Designing a minibinder against a KaiC-like domain-containing protein

This site asks a binder to cover exposed hydrophobic side chains while also accommodating the charges around them. It belongs to a KaiC-like domain-containing protein from a Candidatus Woesearchaeota archaeon, and it combines lysine-rich helical surface, a short stretch of aromatic strand and a largely acidic loop.

Target sequence: MEEHLRKKIEEVPKKGVILFICSPDRYNETRNFILKIWTETFSKRGIYLSLNRPYENLIQNFSQSKIDHSQLFFLDNVSRSESDVDNCYFLGSDLKKLHLSLCSSVKEKSPDFMLMDSLNDLFLEDENRAKKLLEEYIKKAKVNEINGLILLIKEPIIDEIIDVHKQDIDNVVEVY

The starting design is a helical minibinder of 64 residues: MKKFSDLSDEEKKELYRRIIRIVRSKSDSSDSLDDELYDLIVEIDDNEDSDEAYEKFKEKIDND

Computed backbone of the complex, before any changes:
């Protein structure tokens, strides 16, 4: 299973917009393989957009999993902080701030890829704003020719996302 | 006043850093991000020839 999953993710083209749909029990493993493959195997620099976990939680997990996060810049939409750190912007739960910071960070950082992780909770909390954020994320990936990765846990909302964005999503990878 | 189109790549990156700082500074109060400021920042991001939006952005920041 682990080697099969790694090969499945490794064979995905490293361009365009890619939707990863995973079961809850595969979520951490899928995220970790995505990051290992993009940053380590293919030496890509990325922006990690966290909608569900604080930056400190993520880097602790990555260190424990031996994932080199030095090639990532983080947009933390969970934590509030007065203090900047070198590799993270803390944005709180404000979606306008997230949108503007994404726009500016893409141009400031010039990443090879972005990872949005994960939109599931936002869809439940504010579906219209979640749809708008997803639309803007896909637009930024396409316009700036950035490999736009979207990680979602499988839920009924997924069918609507696929349907609405069918022509803009270049690959769908299912991990159950 | 220097136009957006006259900015070097490094000056543009510094502008994007400044925008991020402004966006983050609004989180310390009950003030939400002003819709006009939001729209100006989006316009600067969307348009390669953003001189008018950039001028309005600078004026708004100076008045706030």
């Amino acid at each position: 299973m682990e080697e099969h999953l790694r090969k499945k993710i490794e064979e995905v083209p490293k361009k365009g917009v890619i939707l990863f749909i995973c079961s809850p029990d595969r979520y951490n493993e899928t995220r970790n393989f995505i990051l290992k493959i993009w940053t380590e195997t293919f030496s890509k620099r990325g922006i990690y957009l966290s909608l569900n976990r604080p930056y400190e939680n993520l880097i602790q997990n990555f260190s424990q999993s031996k994932i080199d996060h030095s090639q990532l810049f983080f947009l933390d939409n969970v934590s509030r902080s007065e203090s900047d750190v070198d590799n993270c912007y803390f944005l709180g739960s404000d979606l306008k701030k997230l949108h503007l910071s994404l726009c500016s960070s893409v141009k400031e950082k010039s990443p090879d890829f972005m990872l949005m992780d994960s939109l599931n909770d936002l869809f439940l909390e504010d579906e219209n704003r979640a749809k708008k954020l997803l639309e803007e994320y896909i637009k930024k990936a396409k316009v700036n020719e950035i490999n736009g990765l979207i990680l979602l846990i499988k839920e009924p909302i997924i069918d609507e996302i696929i349907d609405v964005h069918k022509q803009d999503i270049d690959n769908v990878v299912e991990v159950y | 006043m220097k136009k957006f189109s006259d900015l070097s790549d490094e000056e543009k990156k510094e502008l994007y850093r400044r925008i991020i700082r402004i966006v983050r500074s609004k989180s310390d109060s009950s003030d939400s991000l002003d819709d006009e400021l939001y729209d100006l920042i989006v316009e600067i991001d969307d348009n390669e020839d953003s001189d008018e939006a950039y001028e309005k952005f600078k004026e708004k920041i100076d008045n706030d």

Nothing here is measured experimentally; both the structures and the binding effects are computational predictions. In each round, a script makes replacements in the baseline, meaning the best design so far. Replaced residues are always the binder's, and the partners they contact are the target's.

Round 1 tries Y16T in the first helix, where the tyrosine rests against target S104, K107 and E108. The Y16T variant is predicted to lose affinity. No reliable bound arrangement emerges, plausibly because threonine is too short to cover the surface under the ring.

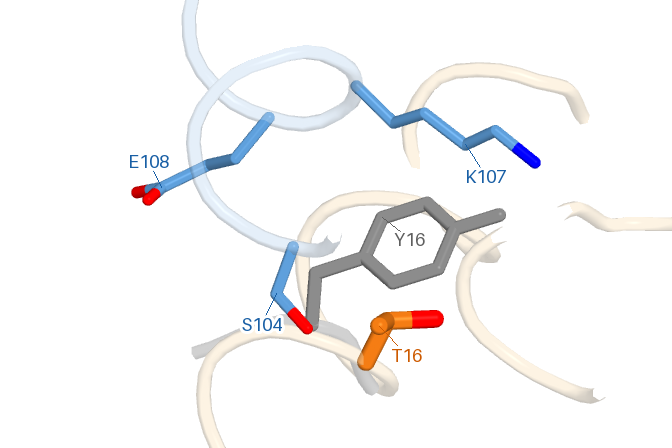
Y16T laid onto the earlier pose, with the old side chain gray, the new one orange and target S104, K107 and E108 blue. Only one of the repeated predictions is pictured each time, with dashes for its possible hydrogen bonds; the description keeps to bonds found in a majority of the models.

Round 2 combines I19L, R24L, D28L and D46G. Binder I19 grazes target S104, R24 forms a salt bridge with D84, D28 has no steady partner, and D46 pairs with K139 and K140. The computed outcome is a less stable complex. The binder's position becomes uncertain. Removing charged partners from both contacting helices may be responsible, though no replacement is isolated.

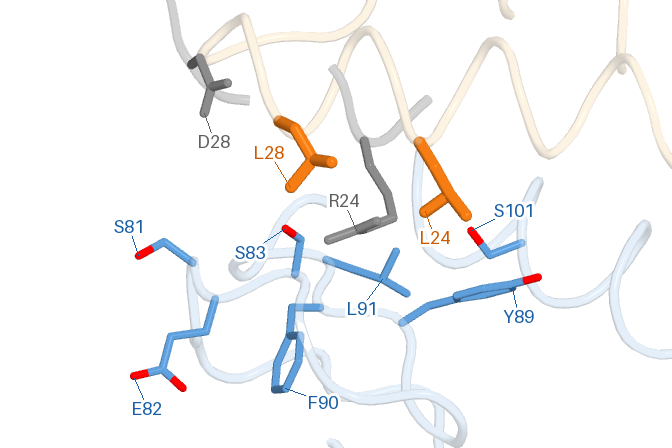
R24L and D28L near target S81, E82, S83 and Y89.

Round 3 makes K26E, L33F, Y38D and D45N. Binder K26 brushes target K97, and L33 lies on L100. Y38 covers K96 and L100 and hydrogen-bonds to H99, while D45 touches C103 and pairs with K107 and K140. From what the model says, this set likely diminishes binding. There is no dependable pose, but losing the ring at 38 and the charge at 45 are reasonable suspects.

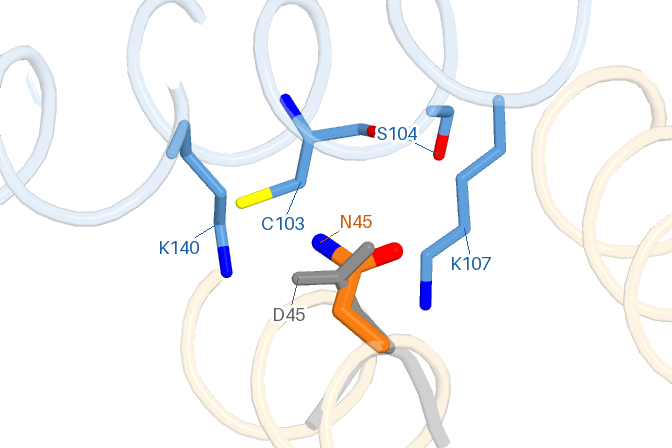
D45N laid onto the earlier pose, with target C103, K107 and K140.

Round 4 changes a second-helix aspartate that forms a salt bridge with target K96. Consider this replacement, D35Y, which in the model tends to worsen binding greatly. The binder no longer docks convincingly. A bulky, neutral ring cannot replace the ion pair, which suggests that a small acid suits this spot.

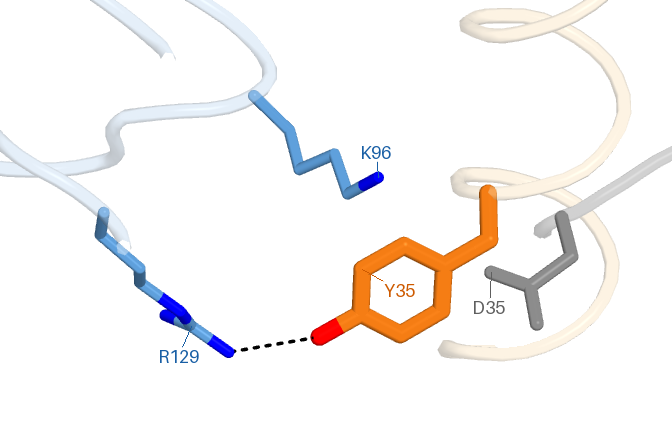
D35Y beside target K96 and R129.

Round 5 pairs I19T with Y38Q. Binder I19 only skims target S104, whereas Y38 engages K96, H99 and L100. For the modelled complex, this is a strongly affinity-reducing change, and no trustworthy pose results. Glutamine can hydrogen-bond but lacks tyrosine's broad face, a likely cost, although threonine's poorer fit in helices may contribute.

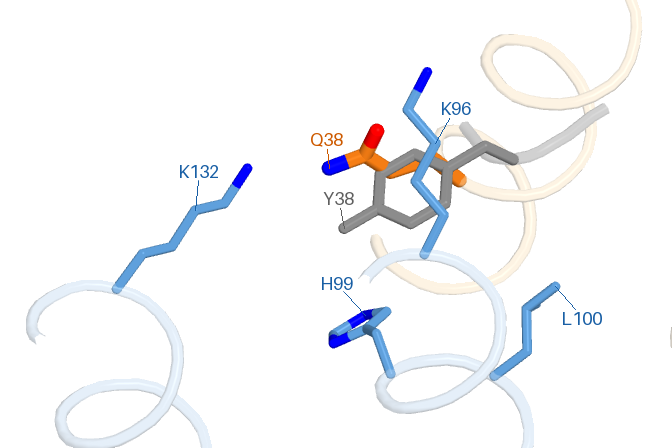
Y38Q with target K96, H99 and L100.

Round 6 applies I19P and R24F, at the light contact with target S104 and the salt bridge to D84, respectively. The variant is predicted to lose a great deal of affinity, and its placement is unresolved. Proline probably disrupts the first helix, and phenylalanine cannot pair with an acid.

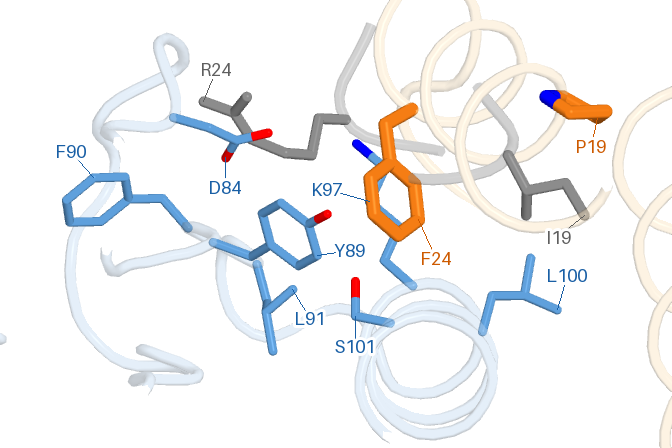
R24F and I19P near target D84, Y89, L100 and S101.

Round 7 introduces K13E and R17K. Both original residues lean on target E108, with R17 forming a salt bridge. The predicted outcome is a more stable complex, and this becomes the baseline. Neither new residue holds a steady contact. Instead the binder shifts: its R24 hydrogen-bonds to target Y89, S25 makes a backbone hydrogen bond to K97, and K26 meets E82, while Y16 and I20 give up some packing. The benefit may come from this repositioning, since the local contacts do not explain it.

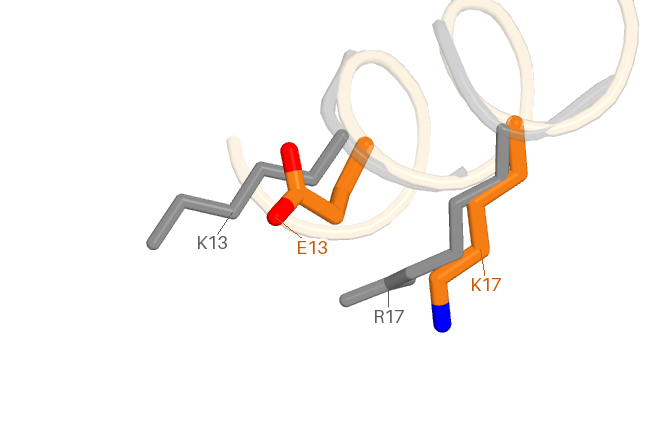
R17K and K13E, with the old binder laid onto the new pose and no target residue close enough to draw.

Round 8 tests R24V with S27T. In the new baseline, binder R24 hydrogen-bonds to target Y89 and pairs with E108, and S27 has a backbone hydrogen bond to R80. According to the model, the pair likely weakens binding. Valine still touches Y89, but T27 has no steady partner, and binder K26 lets go of target E82 and D84. These lost polar contacts may outweigh the packing that binder Y16 and I20 gain.

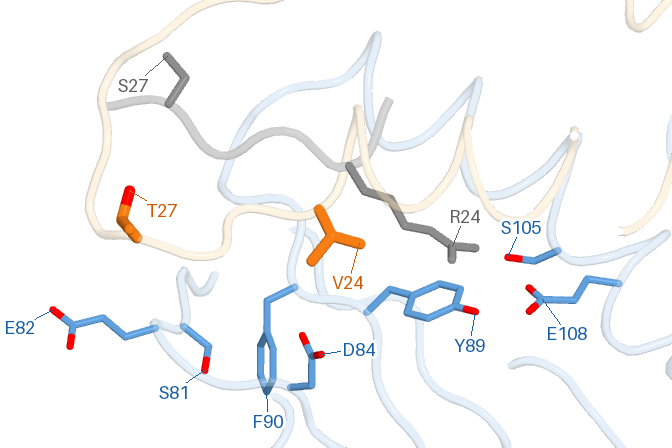
R24V and S27T with target E82, D84, Y89 and E108.

Round 9 makes I20N and D28R. Binder I20 sits against target S104, and D28 makes a backbone hydrogen bond to R80. Taken together, these tend to worsen predicted binding. The pose moves, N20 hydrogen-bonds to target S101, S104, S105 and E108, and R28 reaches E82 and D84. Binder K26 loses those same acids, so the new contacts may partly just displace old ones.

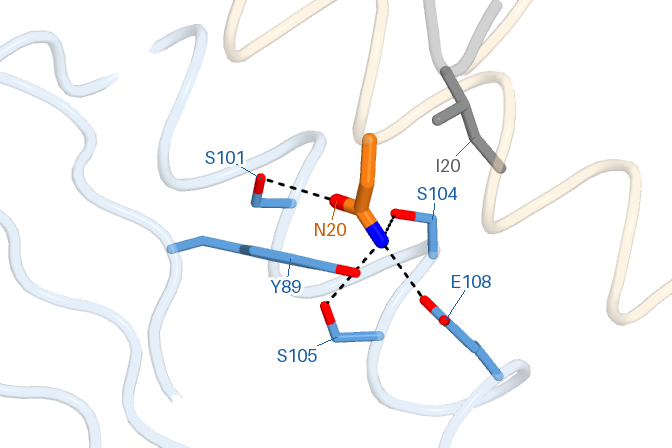
I20N with target Y89, S101, S104, S105 and E108.

Round 10 combines E13K with I20N. Binder E13 has no regular partner, and I20 rests on target S104. For the complex, this is computed to be a roughly affinity-neutral change, so the baseline stays. In a shifted pose, K13 only brushes the target, N20 hydrogen-bonds to S101, S105 and E108, and binder Y16 regains its packing. Losses at binder R24, S25 and K26 may cancel those gains.

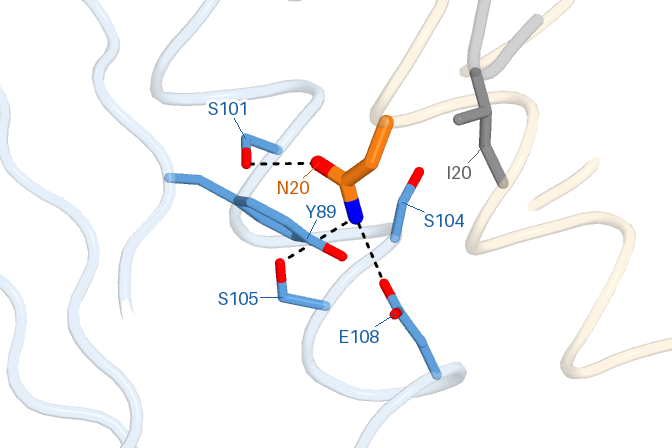
I20N among target Y89, S101, S105 and E108.

Round 11 tries I20N alone, replacing the isoleucine on target S104. The I20N variant loses affinity in the prediction. Asparagine again bonds to target S101, S105 and E108, but binder R24, S25 and K26 each lose a polar contact. Hydrogen bonds must repay the cost of shedding water, and here they may not. Comparison with round 10 hints that binder K13 offsets the penalty.

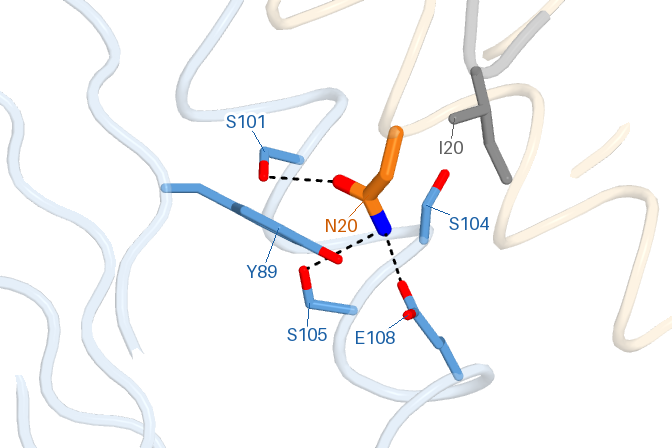
I20N beside target S101, S104, S105 and E108.

Round 12 brings in Y16D, K26G, S30V and D34Q. Binder Y16 and D34 lightly touch target K107 and K96, respectively; K26 engages E82, D84 and the F90 backbone; and S30 meets S93. The expected outcome is a heavily destabilized complex, with no credible pose. Glycine removes the lysine's contacts and may loosen the helix, while an acid at 16 could repel target E108.

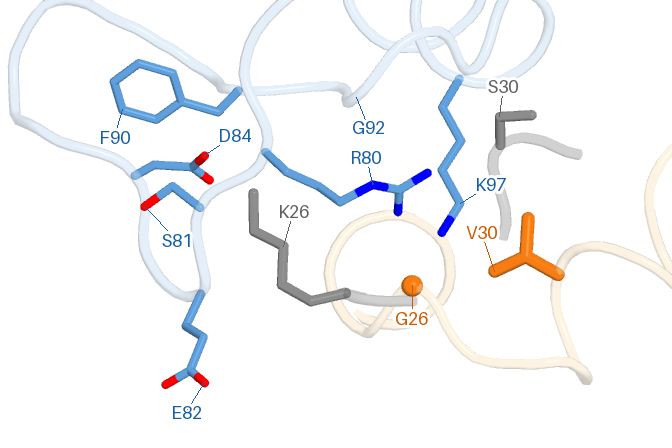
K26G and S30V laid onto the earlier pose, near target E82, D84, F90 and K97.

Round 13 makes D28R, S30G, D45T and D62K. Binder D28 bonds to target R80, S30 touches S93, D45 contacts C103, K107 and K140, and D62 has no lasting contact. From what the model says, the set likely diminishes binding severely. The bound geometry is uncertain. My main suspect is D45T, which takes an acid away from target lysines, though it is not tested alone.

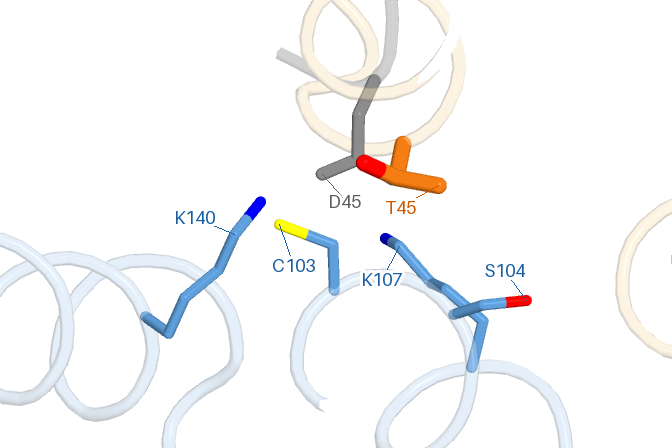
D45T with target C103, K107 and K140.

Round 14 tries I20Y, D28E, S32D and Y38S. Binder I20 contacts target S104, D28 bonds to R80, S32 hydrogen-bonds to D94 and K97, and Y38 covers K96, H99 and L100. This combination tends to worsen modelled binding sharply, leaving no well-defined pose. Serine probably leaves the tyrosine's patch uncovered, while crowding at 20 or repulsion between D32 and target D94 could add to the damage.

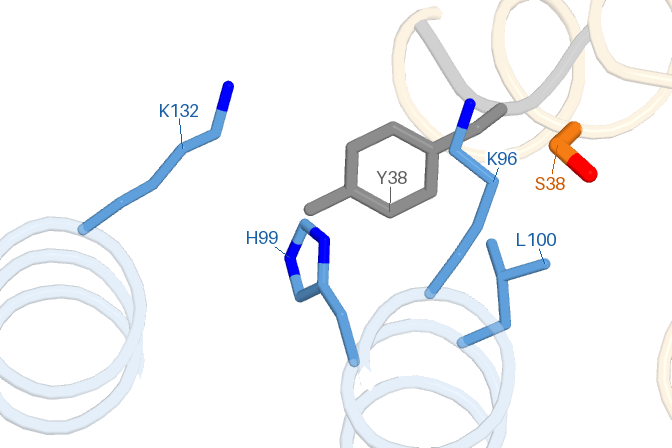
Y38S with target K96, H99 and L100.

Round 15 combines I20N, K26A, D28R and L33I. Binder I20 touches target S104, K26 holds E82, D84 and the F90 backbone, D28 bonds to R80, and L33 contacts K96. For the binder on its target, this is a predicted affinity-enhancing change, and all four replacements enter the baseline. The pose shifts: N20 hydrogen-bonds to target S104, A26 makes a backbone hydrogen bond to K97, R28 pairs with D84, and I33 settles on K97 and L100. Only K26A and L33I separate this from round 9, so one or both make the difference. Alanine may remove a competitor for the acidic loop, and isoleucine may fit the target helix better.

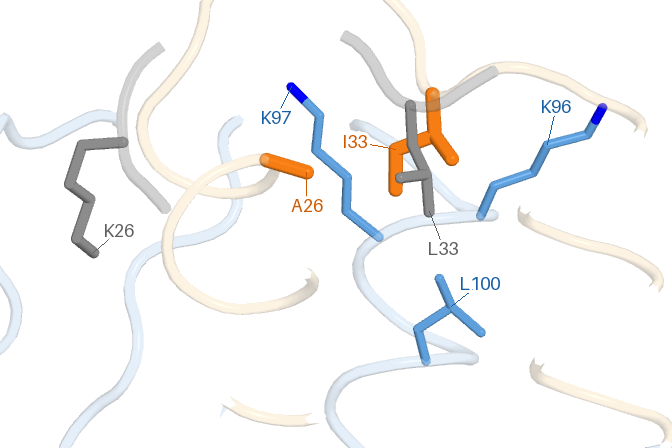
K26A and L33I near target K96, K97 and L100, with the old binder laid onto the new pose.

Round 16 tests R24V alone. The arginine now pairs with target D84, lies on Y89 and hydrogen-bonds to S101. The R24V variant is predicted to gain a large amount of affinity and becomes the baseline. Valine keeps the Y89 contact, while binder Y16 gains packing on target S104 and E108, and K17 on E108. With binder R28 serving D84, a compact hydrophobic residue may let the helix seat more closely. The same replacement in round 8 comes with S27T and a different baseline lacking R28, either of which could explain the contrast.

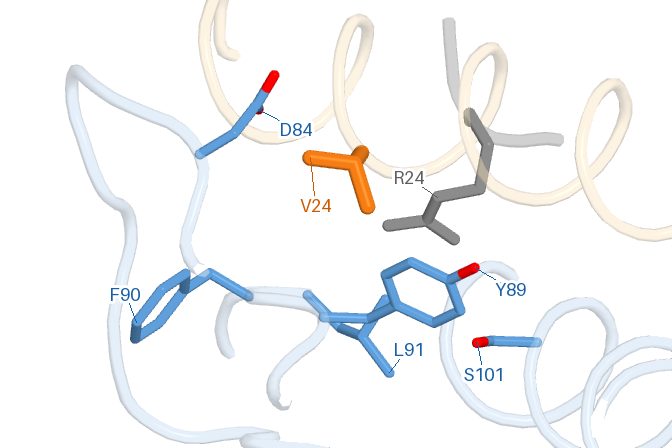
R24V with target D84, Y89 and S101.

Round 17 makes R28L, where the arginine pairs with target D84, bonds to the S81 backbone and lies along E82 and S83. The computed outcome of R28L is a destabilized complex. Leucine retains only the E82 contact, suggesting that this loop rewards charge and hydrogen bonding more than bulk.

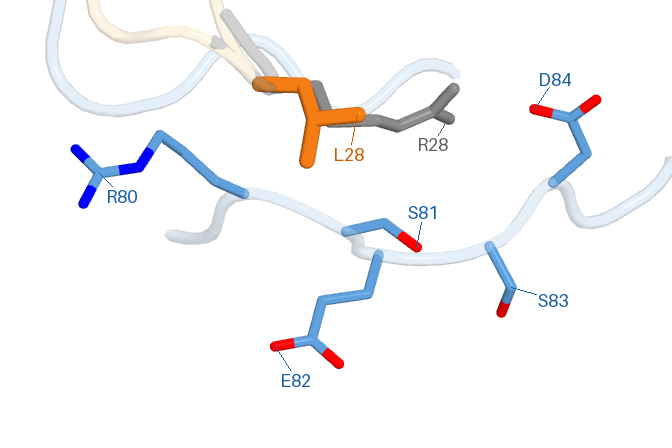
R28L beside target S81, E82, S83 and D84.

Round 18 applies Y16D, V24W, S27Y and D45V. Binder Y16 covers target S104, K107 and E108, V24 touches Y89, S27 bonds to the backbone of F90, L91 and G92, and D45 pairs with K107 and K140. By the model's account, this set likely reduces binding drastically. No reliable complex emerges. Large rings at 24 and 27 may not fit, and the other replacements remove an aromatic face and a matching charge.

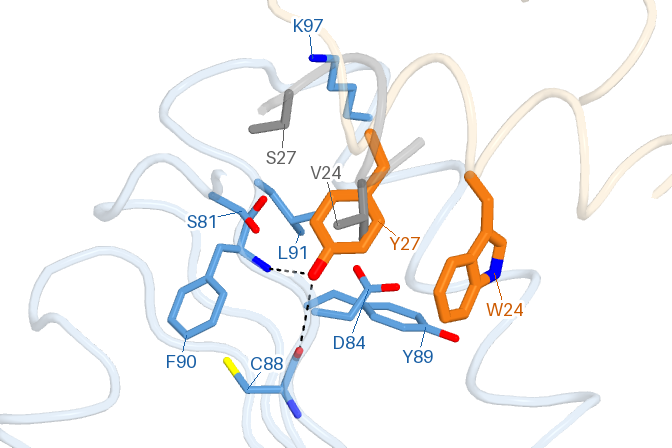
S27Y and V24W near target Y89, F90, L91 and K97.

The best design overall comes from round 16 and carries K13E, R17K, I20N, R24V, K26A, D28R and L33I. It has a confidently modelled interface and is predicted to bind far better than the start.

Final sequence: MKKFSDLSDEEKEELYKRINRIVVSASRSSDSIDDELYDLIVEIDDNEDSDEAYEKFKEKIDND

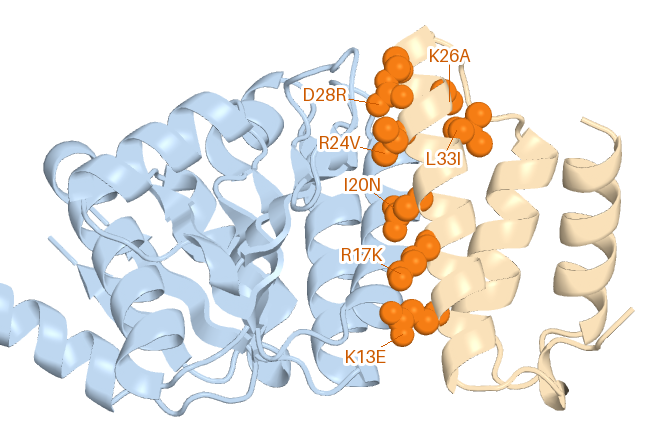
The whole final complex, with the target pale blue, the binder pale orange and side chains that differ from the start as orange spheres.

On the binder's second helix, the predictions favor acids facing target lysines: D35 for K96, D45 for K107 and K140, and D46 for K139 and K140. Of these, only D35 is tested in isolation. They also favor hydrophobic cover over target L100, supplied by binder V23, I33, Y38 and I41, with the tyrosine also bonding to target H99.

On the first helix, the favored pattern is an aromatic ring at 16, a compact valine at 24 against target Y89, a small serine at 27 bonding to the target backbone, and an arginine at 28 for the acidic loop. Asparagine at 20 can bond to target S101, S105 and E108, but it is unfavorable alone. The choices at 20, 24 and 28 depend on context, and appear in improved designs only alongside binder A26 and I33.

The predictions disfavor shrinking the binder's Y16 or trading away the charge of D35 or R28. With less certainty about individual causes, they also disfavor combinations that remove Y38 or D45, put proline or glycine within the first helix, or crowd positions 20, 24 and 27 with large rings.